The target is a DNA-directed DNA polymerase from Pseudomonadota, possibly a single domain of it: MVTESEPVSISRETTFERDLHPVHDKAELGAIFTRLCEQVAGDLQRKGYVGKTIGIKLRYDTFKSVTRDQTLDAFTADARTIRQTAGLCLKRVDLTRRLRLLGVRVGSLAKASDNPEIELKLAHPSARRSSSATQSIAETPQLF

Our starting design is a 64-residue minibinder: QSEEEEDEALYRLFWEIYNALYRLYRRIAPNLSPDERDEIRSEMWDLSWEFDEAMEARERARAQ

The two are predicted to dock like this:
């Protein structure tokens, strides 16, 4: 194992408690897919990174696995953009068999500080913190 | 065919090893920093990628 000081990619995956069919278990699979994308986006934002290459990993009930990538024109750490792009990857794989594992990855990483336009948007929400208590009032539940 | 049986065995062996590594990771992860967790997940993803590439190369070699 090579020790690295900066990540090459950020990913999340899960193996299901039971195999899930993309048609018959669409709602459950969709919720898992959304959660994975949100977890990866949160990890990117926490570390101050953005990425251009979004990938998926699937494992089928037959042990076979596949991965697919798509590279964007612009860096992102946005969960919706990640989910949309990962969804395009899913259109390029066999979704007629039950799935055992789903994973989402963001690669081609760059620090947000090296991308001033993106850093400016993240750093300037126009919020001046006053001494009024109770910000981040728990109106933003983190259910991931 | 015998090569298809070998491929199934290789997939099974890889995923048994991968799943065992992932279980170990989950047990130690609470003691790791977020950066350390990210690094291990990235390395595990790369292992599965390399395995998939190797299996695809075997399939291409058979198809000539």
């Amino acid at each position: 194992m090579v020790t690295e000081s900066e990540p090459v990619s950020i990913s999340r995956e899960t193996t299901f408690e039971r195999d899930l069919h993309p048609v018959h278990d669409k709602a459950e699979l969709g919720a898992i897919f959304t959660r994975l994308c949100e977890q990866v986006a949160g990890d990117l934002q926490r570390k101050g990174y953005v990425g251009k290459t979004i990938g998926i990993k699937l494992r089928y009930d037959t042990f076979k696995s596949v991965t697919r990538d798509q590279t964007l024109d612009a860096f992102t750490a946005d969960a919706r953009t990640i989910r949309q792009t990962a969804g395009l990857c899913l259109k390029r794989v066999d979704l007629t068999r039950r799935l055992r594992l789903l994973g989402v990855r963001v690669g081609s990483l760059a620090k947000a500080s090296d991308n001033p336009e993106i850093e400016l948007k993240l750093a300037h929400p126009s919020a001046r913190r006053s001494s009024s208590a109770t910000q981040s009032i728990a109106e933003t539940p983190q259910l991931f | 065919q015998s090569e298809e049986e070998e491929d199934e065995a290789l997939y099974r062996l890889f995923w048994e090893i991968y799943n065992a590594l992932y279980r170990l990771y989950r047990r130690i992860a609470p003691n790791l920093s977020p950066d350390e967790r990210d690094e291990i997940r990235s390395e595990m993803w790369d292992l599965s990628w390399e395995f998939d590439e190797a299996m695809e190369a075997r399939e291409r070699a058979r198809a000539q």

Every structure and binding effect here is computed rather than measured.

## Step 1: Positions 46, 52 and 59

Put simply, Asp46→Trp + Asp52→Gln + Glu59→Gln is predicted to make this binder stick far less tightly. The original residues, all on the binder's second helix, form a salt bridge to target Arg105, a hydrogen bond to target Ser65 and a salt bridge to target Lys64, respectively. The variant has no reliable bound pose. Losing negative charge against a basic surface is a plausible cause, and the starting design remains our reference, the best so far.

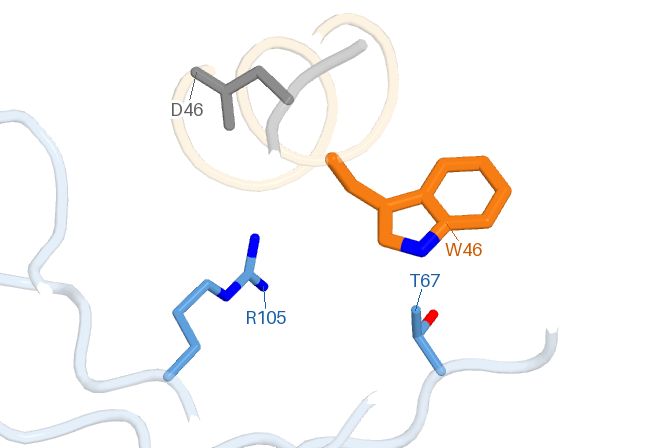
Asp46→Trp near target Thr67 and Arg105, with the old side chain gray, the new one orange and target residues blue. Only one of the repeated predictions is pictured each time, with dashes for its possible hydrogen bonds; a bond that most other predictions lack is treated as absent in the text.

## Step 2: Position 38

Applied to this binder, Asp38→Asn is predicted to be detrimental to binding. Asp38, on the second helix, forms salt bridges with target Arg46 and Lys47, despite sitting near target Asp43. Asparagine rests against target Ile10 and Lys47 and hydrogen-bonds to the Ser9 backbone, which apparently does not repay the lost charge pairing. We keep the aspartate.

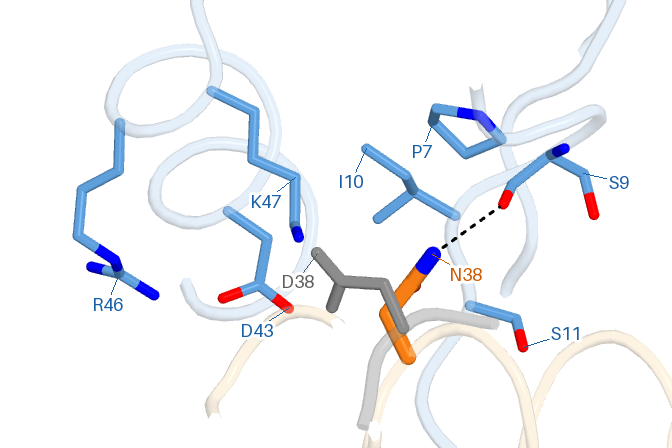
Asp38→Asn among target residues including Ser9, Ile10, Arg46 and Lys47.

## Step 3: Positions 18, 39 and 59

Our model suggests that Tyr18→Gln + Glu39→Val + Glu59→Tyr greatly hinders recognition of the target. In the reference, Tyr18 on the first helix hydrogen-bonds to target Glu13 and Lys57, Glu39 grazes target Ser5, and Glu59 pairs with target Lys64. We cannot place the variant with confidence or divide the blame, and all three mutations are dropped.

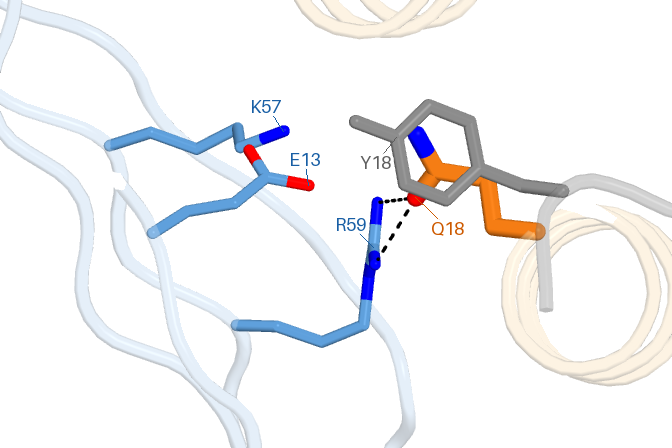
Tyr18→Gln with target Glu13, Lys57 and Arg59.

## Step 4: Position 34

Pro34→Tyr, applied to the reference, yields what is predicted to be a looser binder. This second-helix proline only brushes target Arg46, and the variant's pose is uncertain, so contacts do not explain the result. Proline stays, and perhaps its rigid backbone is what matters.

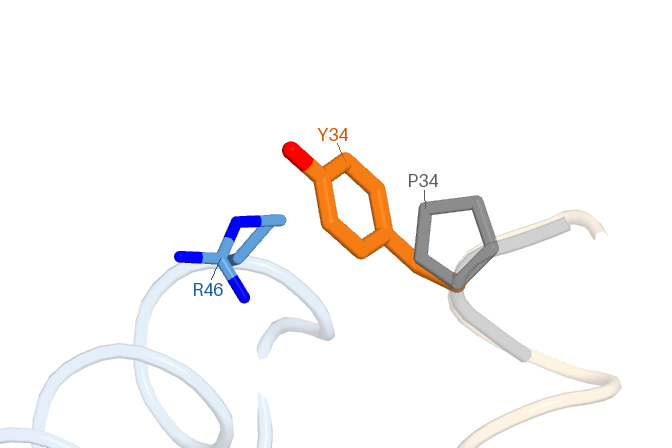
Pro34→Tyr beside target Arg46.

## Step 5: Position 18

With Tyr18→Trp installed, we expect an inferior binder. Tyrosine lies against target Glu13 while hydrogen-bonding to both it and Lys57. Tryptophan is bulkier and lacks the hydroxyl, so it may fit this polar spot poorly, though we have no dependable pose to check. The reference stands.

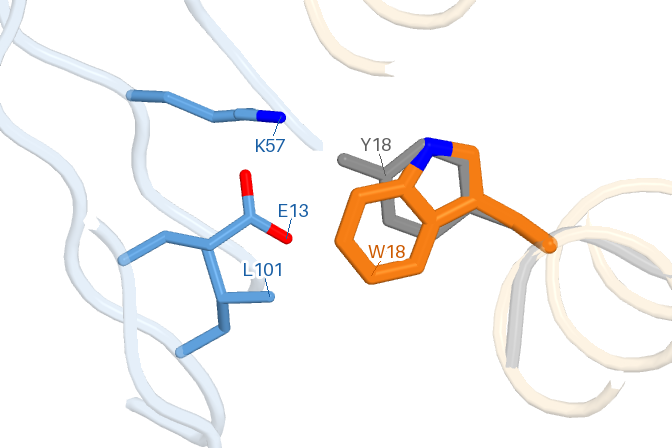
Tyr18→Trp laid onto the reference pose, with target Glu13, Lys57 and Leu101.

## Step 6: Position 11

Our calculations indicate that Tyr11→Asn strongly disfavors complex formation. Tyr11, on the first helix, nestles against target Phe63 and Lys64. The variant's contacts are unresolved, but a small amide probably cannot replace the broad face of an aromatic ring. We retain Tyr11.

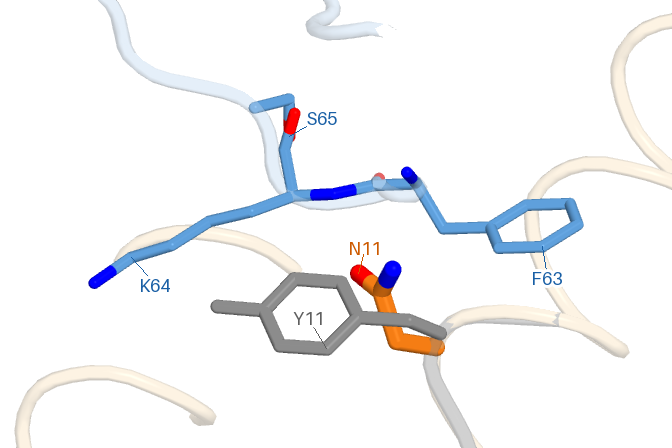
Tyr11→Asn laid onto the reference pose, with target Phe63, Lys64 and Ser65.

## Step 7: Positions 22, 38 and 52

Put simply, Tyr22→Phe + Asp38→Asn + Asp52→Glu makes the modelled binder stick much less tightly. The set removes the hydroxyl with which Tyr22 bonds to the backbone of target Glu13, neutralizes Asp38, and lengthens the side chain that meets target Ser65. No clear pose emerges, and we discard the set. Asp38→Asn is unfavorable alone, but the other two may add to the damage.

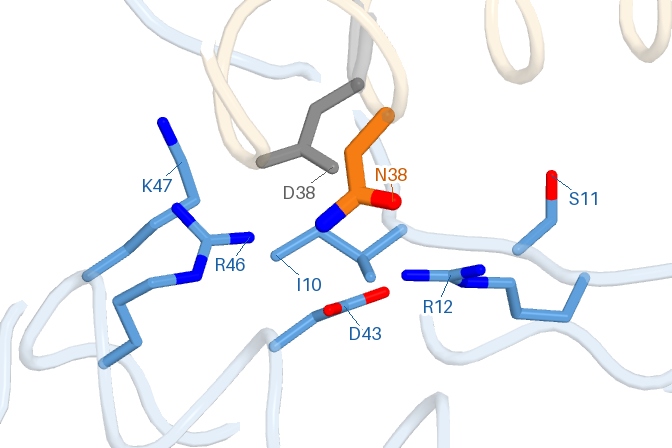
Asp38→Asn laid onto the reference pose, near target Asp43, Arg46 and Lys47.

## Step 8: Position 18

In this binder, Tyr18→Lys is predicted to be highly detrimental to binding. Lysine could in principle pair with target Glu13, but it gives up the ring and brings positive charge toward target Lys57. That reading is tentative, since the variant cannot be placed reliably. Tyrosine stays.

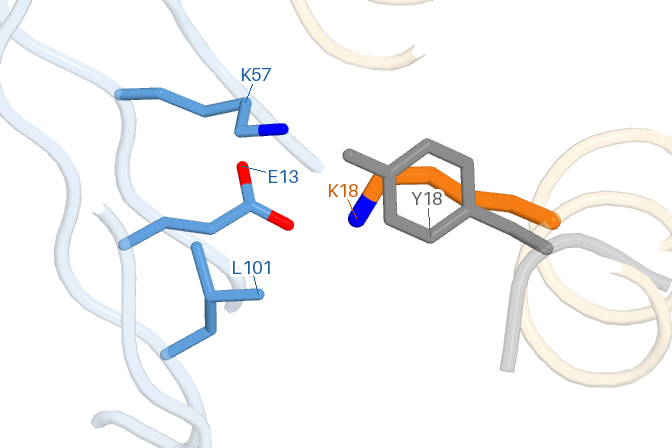
Tyr18→Lys with target Glu13, Lys57 and Leu101.

## Step 9: Position 59

Our model suggests that Glu59→Thr hinders recognition of the target. Short, neutral threonine cannot reproduce the glutamate's salt bridge to target Lys64. Although the new pose is uncertain, this single mutation suggests that the pairing helps the starting design, and we keep Glu59.

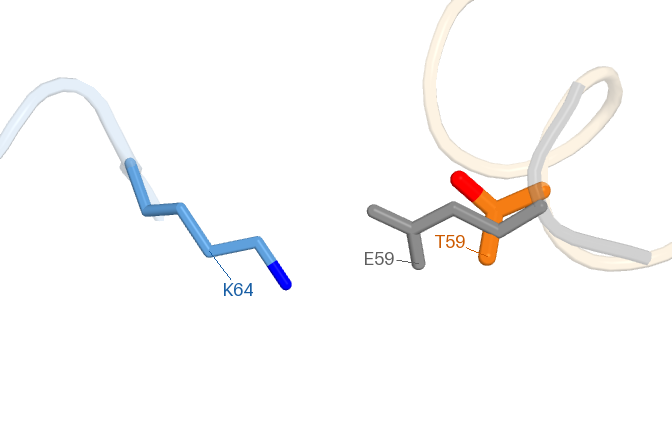
Glu59→Thr beside target Lys64.

## Step 10: Position 18

Tyr18→His yields a looser binder in the prediction. Histidine offers a ring and can hydrogen-bond, but may be too short to reach target Glu13 and Lys57 as tyrosine does; its own contacts remain unclear. Tyr18 stays. Notice that both aromatic replacements cost less than lysine, which hints that the ring itself contributes.

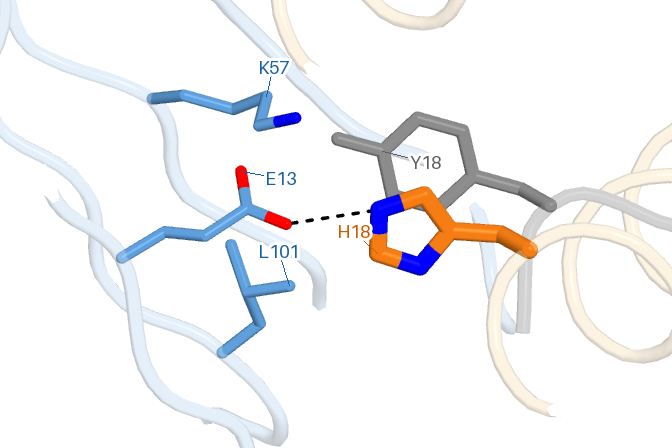
Tyr18→His with target Glu13, Lys57 and Leu101.

## Step 11: Position 56

With Glu56→Asn installed, the binder is expected to prove inferior. Glu56, on the second helix, scarcely reaches target Arg68, and the variant has no trustworthy pose, so direct contacts tell us little. Longer-range charge attraction may be involved. The reference is unchanged.

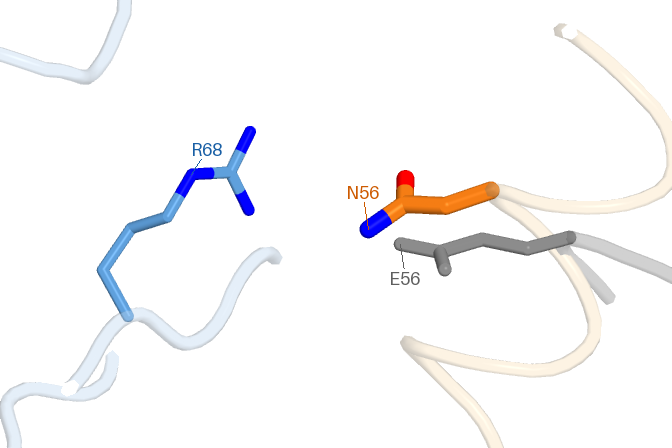
Glu56→Asn beside target Arg68.

## Step 12: Positions 12, 35 and 42

Our calculations indicate that Arg12→Asn + Asp35→Gln + Ser42→Asn disfavors complex formation. In the reference, binder Arg12 leans on target Phe63, Asp35 forms a salt bridge with target Lys47, and Ser42 hydrogen-bonds to target Ser9. With the variant's placement unsettled, disturbing any of these could be responsible. None of the mutations goes forward.

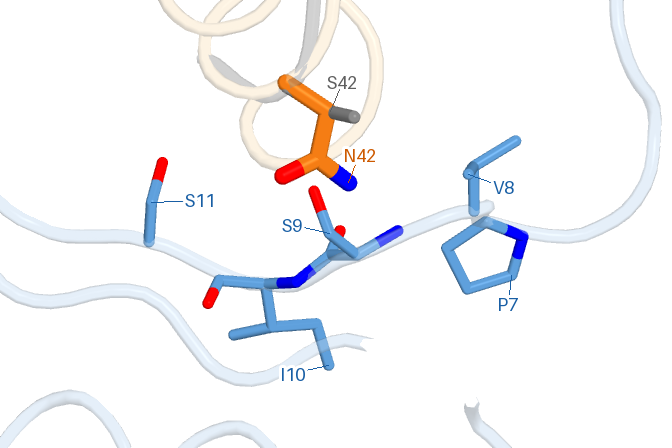
Ser42→Asn laid onto the reference pose, with target Pro7 through Ser11.

## Step 13: Position 48

Put simply, Ser48→Asp is predicted to make this binder stick far more tightly. The serine, on the second helix, offers just a hydrogen bond to target Lys57. Aspartate presses against that lysine, forms salt bridges with it and target Arg59, and hydrogen-bonds to target Ser65. A short acidic side chain seems well matched to these neighboring positive charges, and this design becomes the reference.

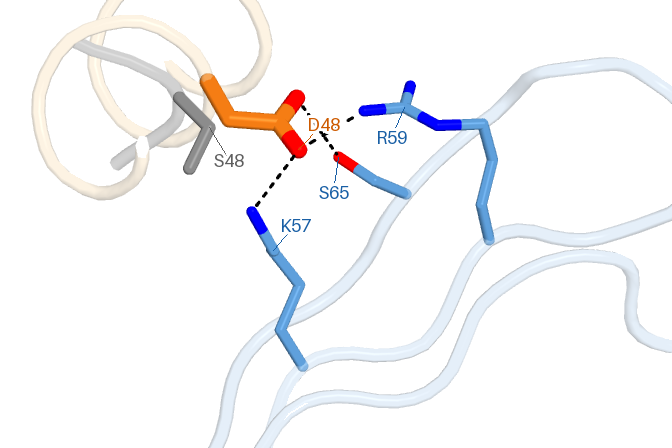
Ser48→Asp with target Lys57, Arg59 and Ser65.

## Step 14: Positions 11, 15 and 38

Applied to the new reference, Tyr11→Arg + Trp15→Asp + Asp38→Asn is predicted to be severely detrimental to binding. Before the change, Tyr11 covers target Phe63 and Lys64, Trp15 spreads across target Thr15, Arg59, Phe63, Arg100 and Leu101, and Asp38 pairs with target Lys47. Afterward there is no convincing pose. The binder loses first-helix rings and a charge pairing together, so we cannot single out a cause, and we drop the set.

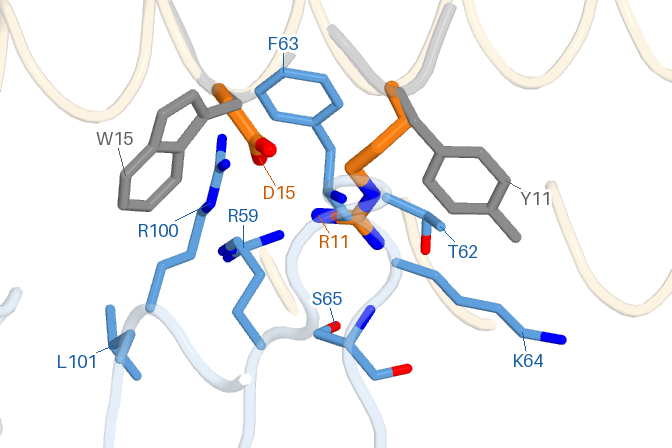
Trp15→Asp + Tyr11→Arg laid onto the reference pose, near target Arg59, Phe63, Lys64 and Arg100.

## Step 15: Position 14

Our model suggests that Phe14→Glu greatly hinders recognition of the target. The first-helix phenylalanine hardly meets target Arg59, whereas glutamate forms a salt bridge with it, and binder Trp49 gains contact with target Asp69. However, Tyr22 loses its packing against target Glu13, Asp38 leaves target Ile10, and Arg41 loses its bridge to target Asp43. Phe14 may help hold the helices in position, so we keep it: a new salt bridge can come with costs elsewhere.

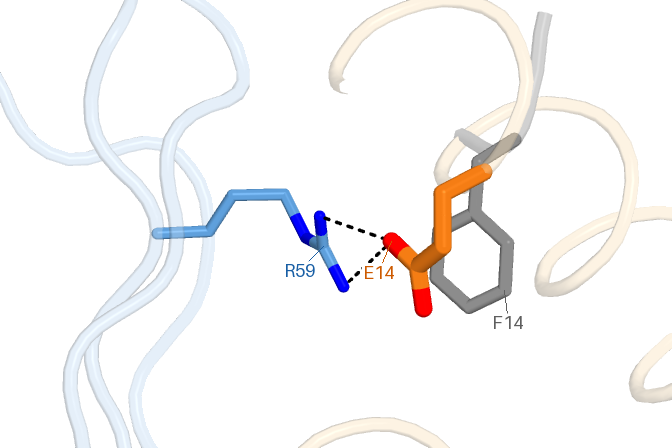
Phe14→Glu beside target Arg59.

## Step 16: Position 52

Asp52→Gln, applied to the reference, yields a binder predicted to be tighter. In the Asp48 design, Asp52 only skims target Ser65 and Val66. Glutamine settles against Ser65 and hydrogen-bonds to its backbone and side chain, while binder Glu59 regains its bridge to target Lys64. Extra reach and an amide that can donate hydrogen bonds probably help. Gln52 joins the reference, even though it belongs to the unfavorable set in step 1.

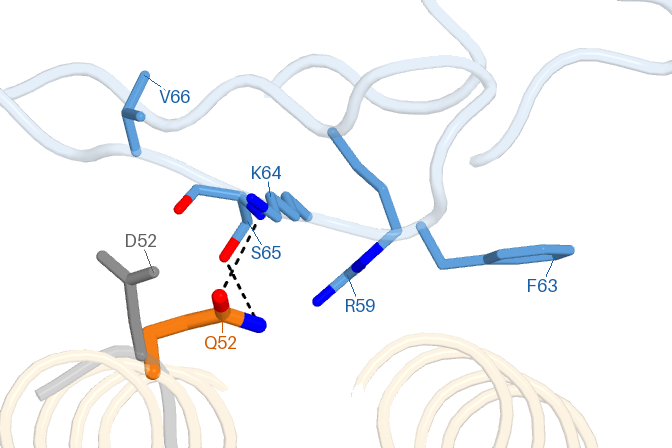
Asp52→Gln among target residues including Lys64, Ser65 and Val66.

## Step 17: Positions 35, 42 and 52

With Asp35→Gln + Ser42→Leu + Gln52→His installed, we expect a far inferior binder. Position 35 loses its bridge to target Lys47, position 42 trades its hydrogen bond to target Ser9 for glancing contacts, and His52 keeps only the backbone bond to target Ser65. Binder Tyr22 picks up target Thr14, but Pro34 and Asp38 lose their packing against target Arg46 and Ile10, respectively. The losses apparently outweigh that gain, and the reference stands.

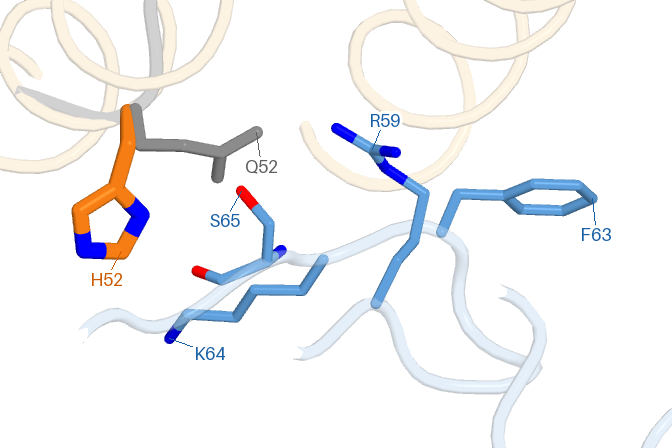
Gln52→His with target Arg59, Phe63, Lys64 and Ser65.

## Step 18: Positions 15, 22 and 46

Our calculations indicate that Trp15→Asp + Tyr22→Trp + Asp46→Glu favors complex formation. Where Trp15 lies against target Arg59, Phe63 and Arg100, Asp15 forms salt bridges with both arginines and still touches Phe63. Nearby, binder Asn19 gains packing and a hydrogen bond with target Thr15, and Trp22 rests on target Glu13 as tyrosine does.

There are costs too: Glu46 gives up the bridge to target Arg105, and Gln52 loses its bond to the side chain of target Ser65. Charge matching at position 15 is a plausible source of the gain, but no variant isolates it, and the same mutation appears in the unfavorable step 14. All three mutations enter the reference.

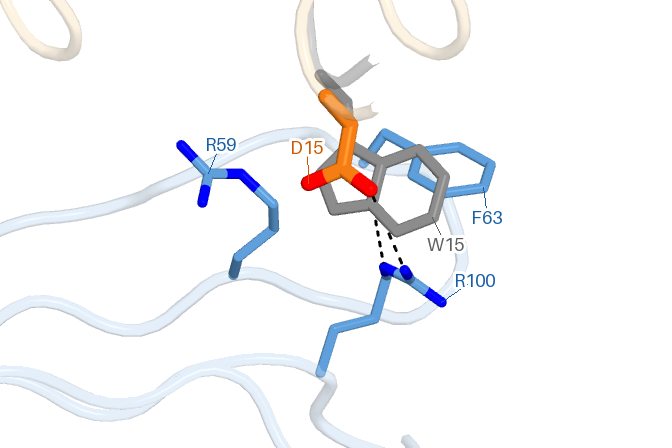
Trp15→Asp with target Arg59, Phe63 and Arg100.

## Step 19: Positions 9, 11 and 15

Put simply, Ala9→Leu + Tyr11→Arg + Asp15→Trp is predicted to make this binder stick far less tightly. Binder position 9 makes no lasting target contact either way. Arg11 still lies against target Phe63 and Lys64, but puts positive charge beside that lysine. Trp15 exchanges the bridges to target Arg59 and Arg100 for packing, and binder Arg41 loses its bridge to target Asp43. Poorer charge matching is a likely explanation, and we keep the reference.

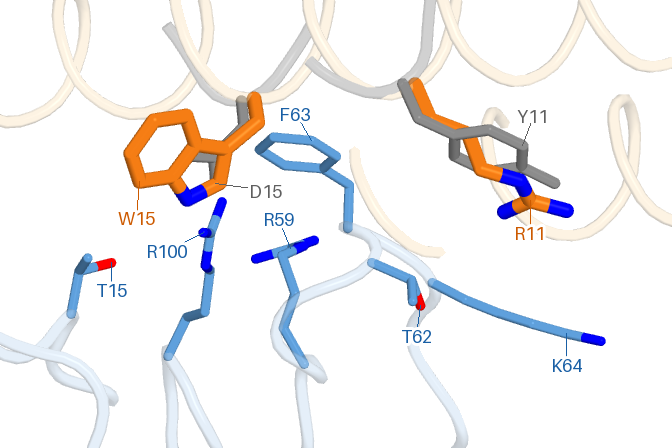
Asp15→Trp + Tyr11→Arg near target Arg59, Phe63, Lys64 and Arg100.

## What the target asks of a binder

The best design comes from step 18 and is predicted to bind far better than the start, with a confidently modelled interface. It carries Trp15→Asp + Tyr22→Trp + Asp46→Glu + Ser48→Asp + Asp52→Gln.

Here is its sequence: QSEEEEDEALYRLFDEIYNALWRLYRRIAPNLSPDERDEIRSEMWELDWEFQEAMEARERARAQ

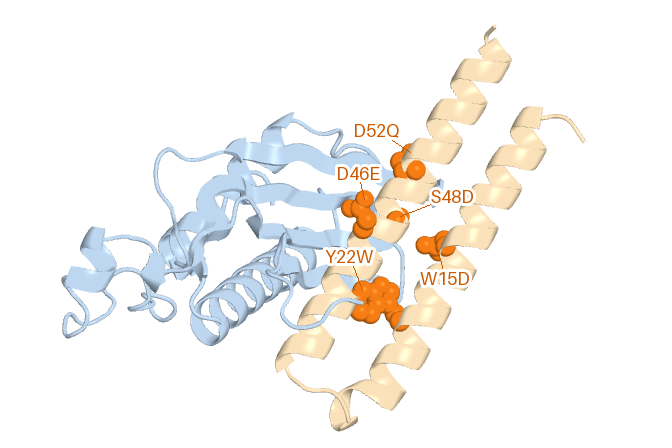
The whole final complex, with the target pale blue, the binder pale orange and side chains that differ from the start as orange spheres.

The predictions favor acidic side chains placed against the target's basic clusters. The clearest case is Asp48, facing target Lys57 and Arg59. Asp38 pairs with target Arg46 and Lys47, and Glu59 with target Lys64. Asp35 at target Arg46 and Lys47, and Asp15 at target Arg59 and Arg100, fit the pattern, although their evidence comes only from combined mutations.

They also favor tyrosine at 11 against target Phe63 and Lys64, tyrosine at 18 bonding to target Glu13 and Lys57, and glutamine at 52 reaching the backbone of target Ser65. Binder Trp45 covers a broad target patch including Ile56, Gly103 and Val104, though no step tests it.

What the predictions discourage is neutralizing those acids, replacing those tyrosines, and probably adding positive charge beside target Lys57 or Lys64. They also favor leaving binder Phe14, Pro34 and Glu56 alone, despite their modest contacts. Even on this basic surface, a new acid appears to help only where the rest of the interface can accommodate it.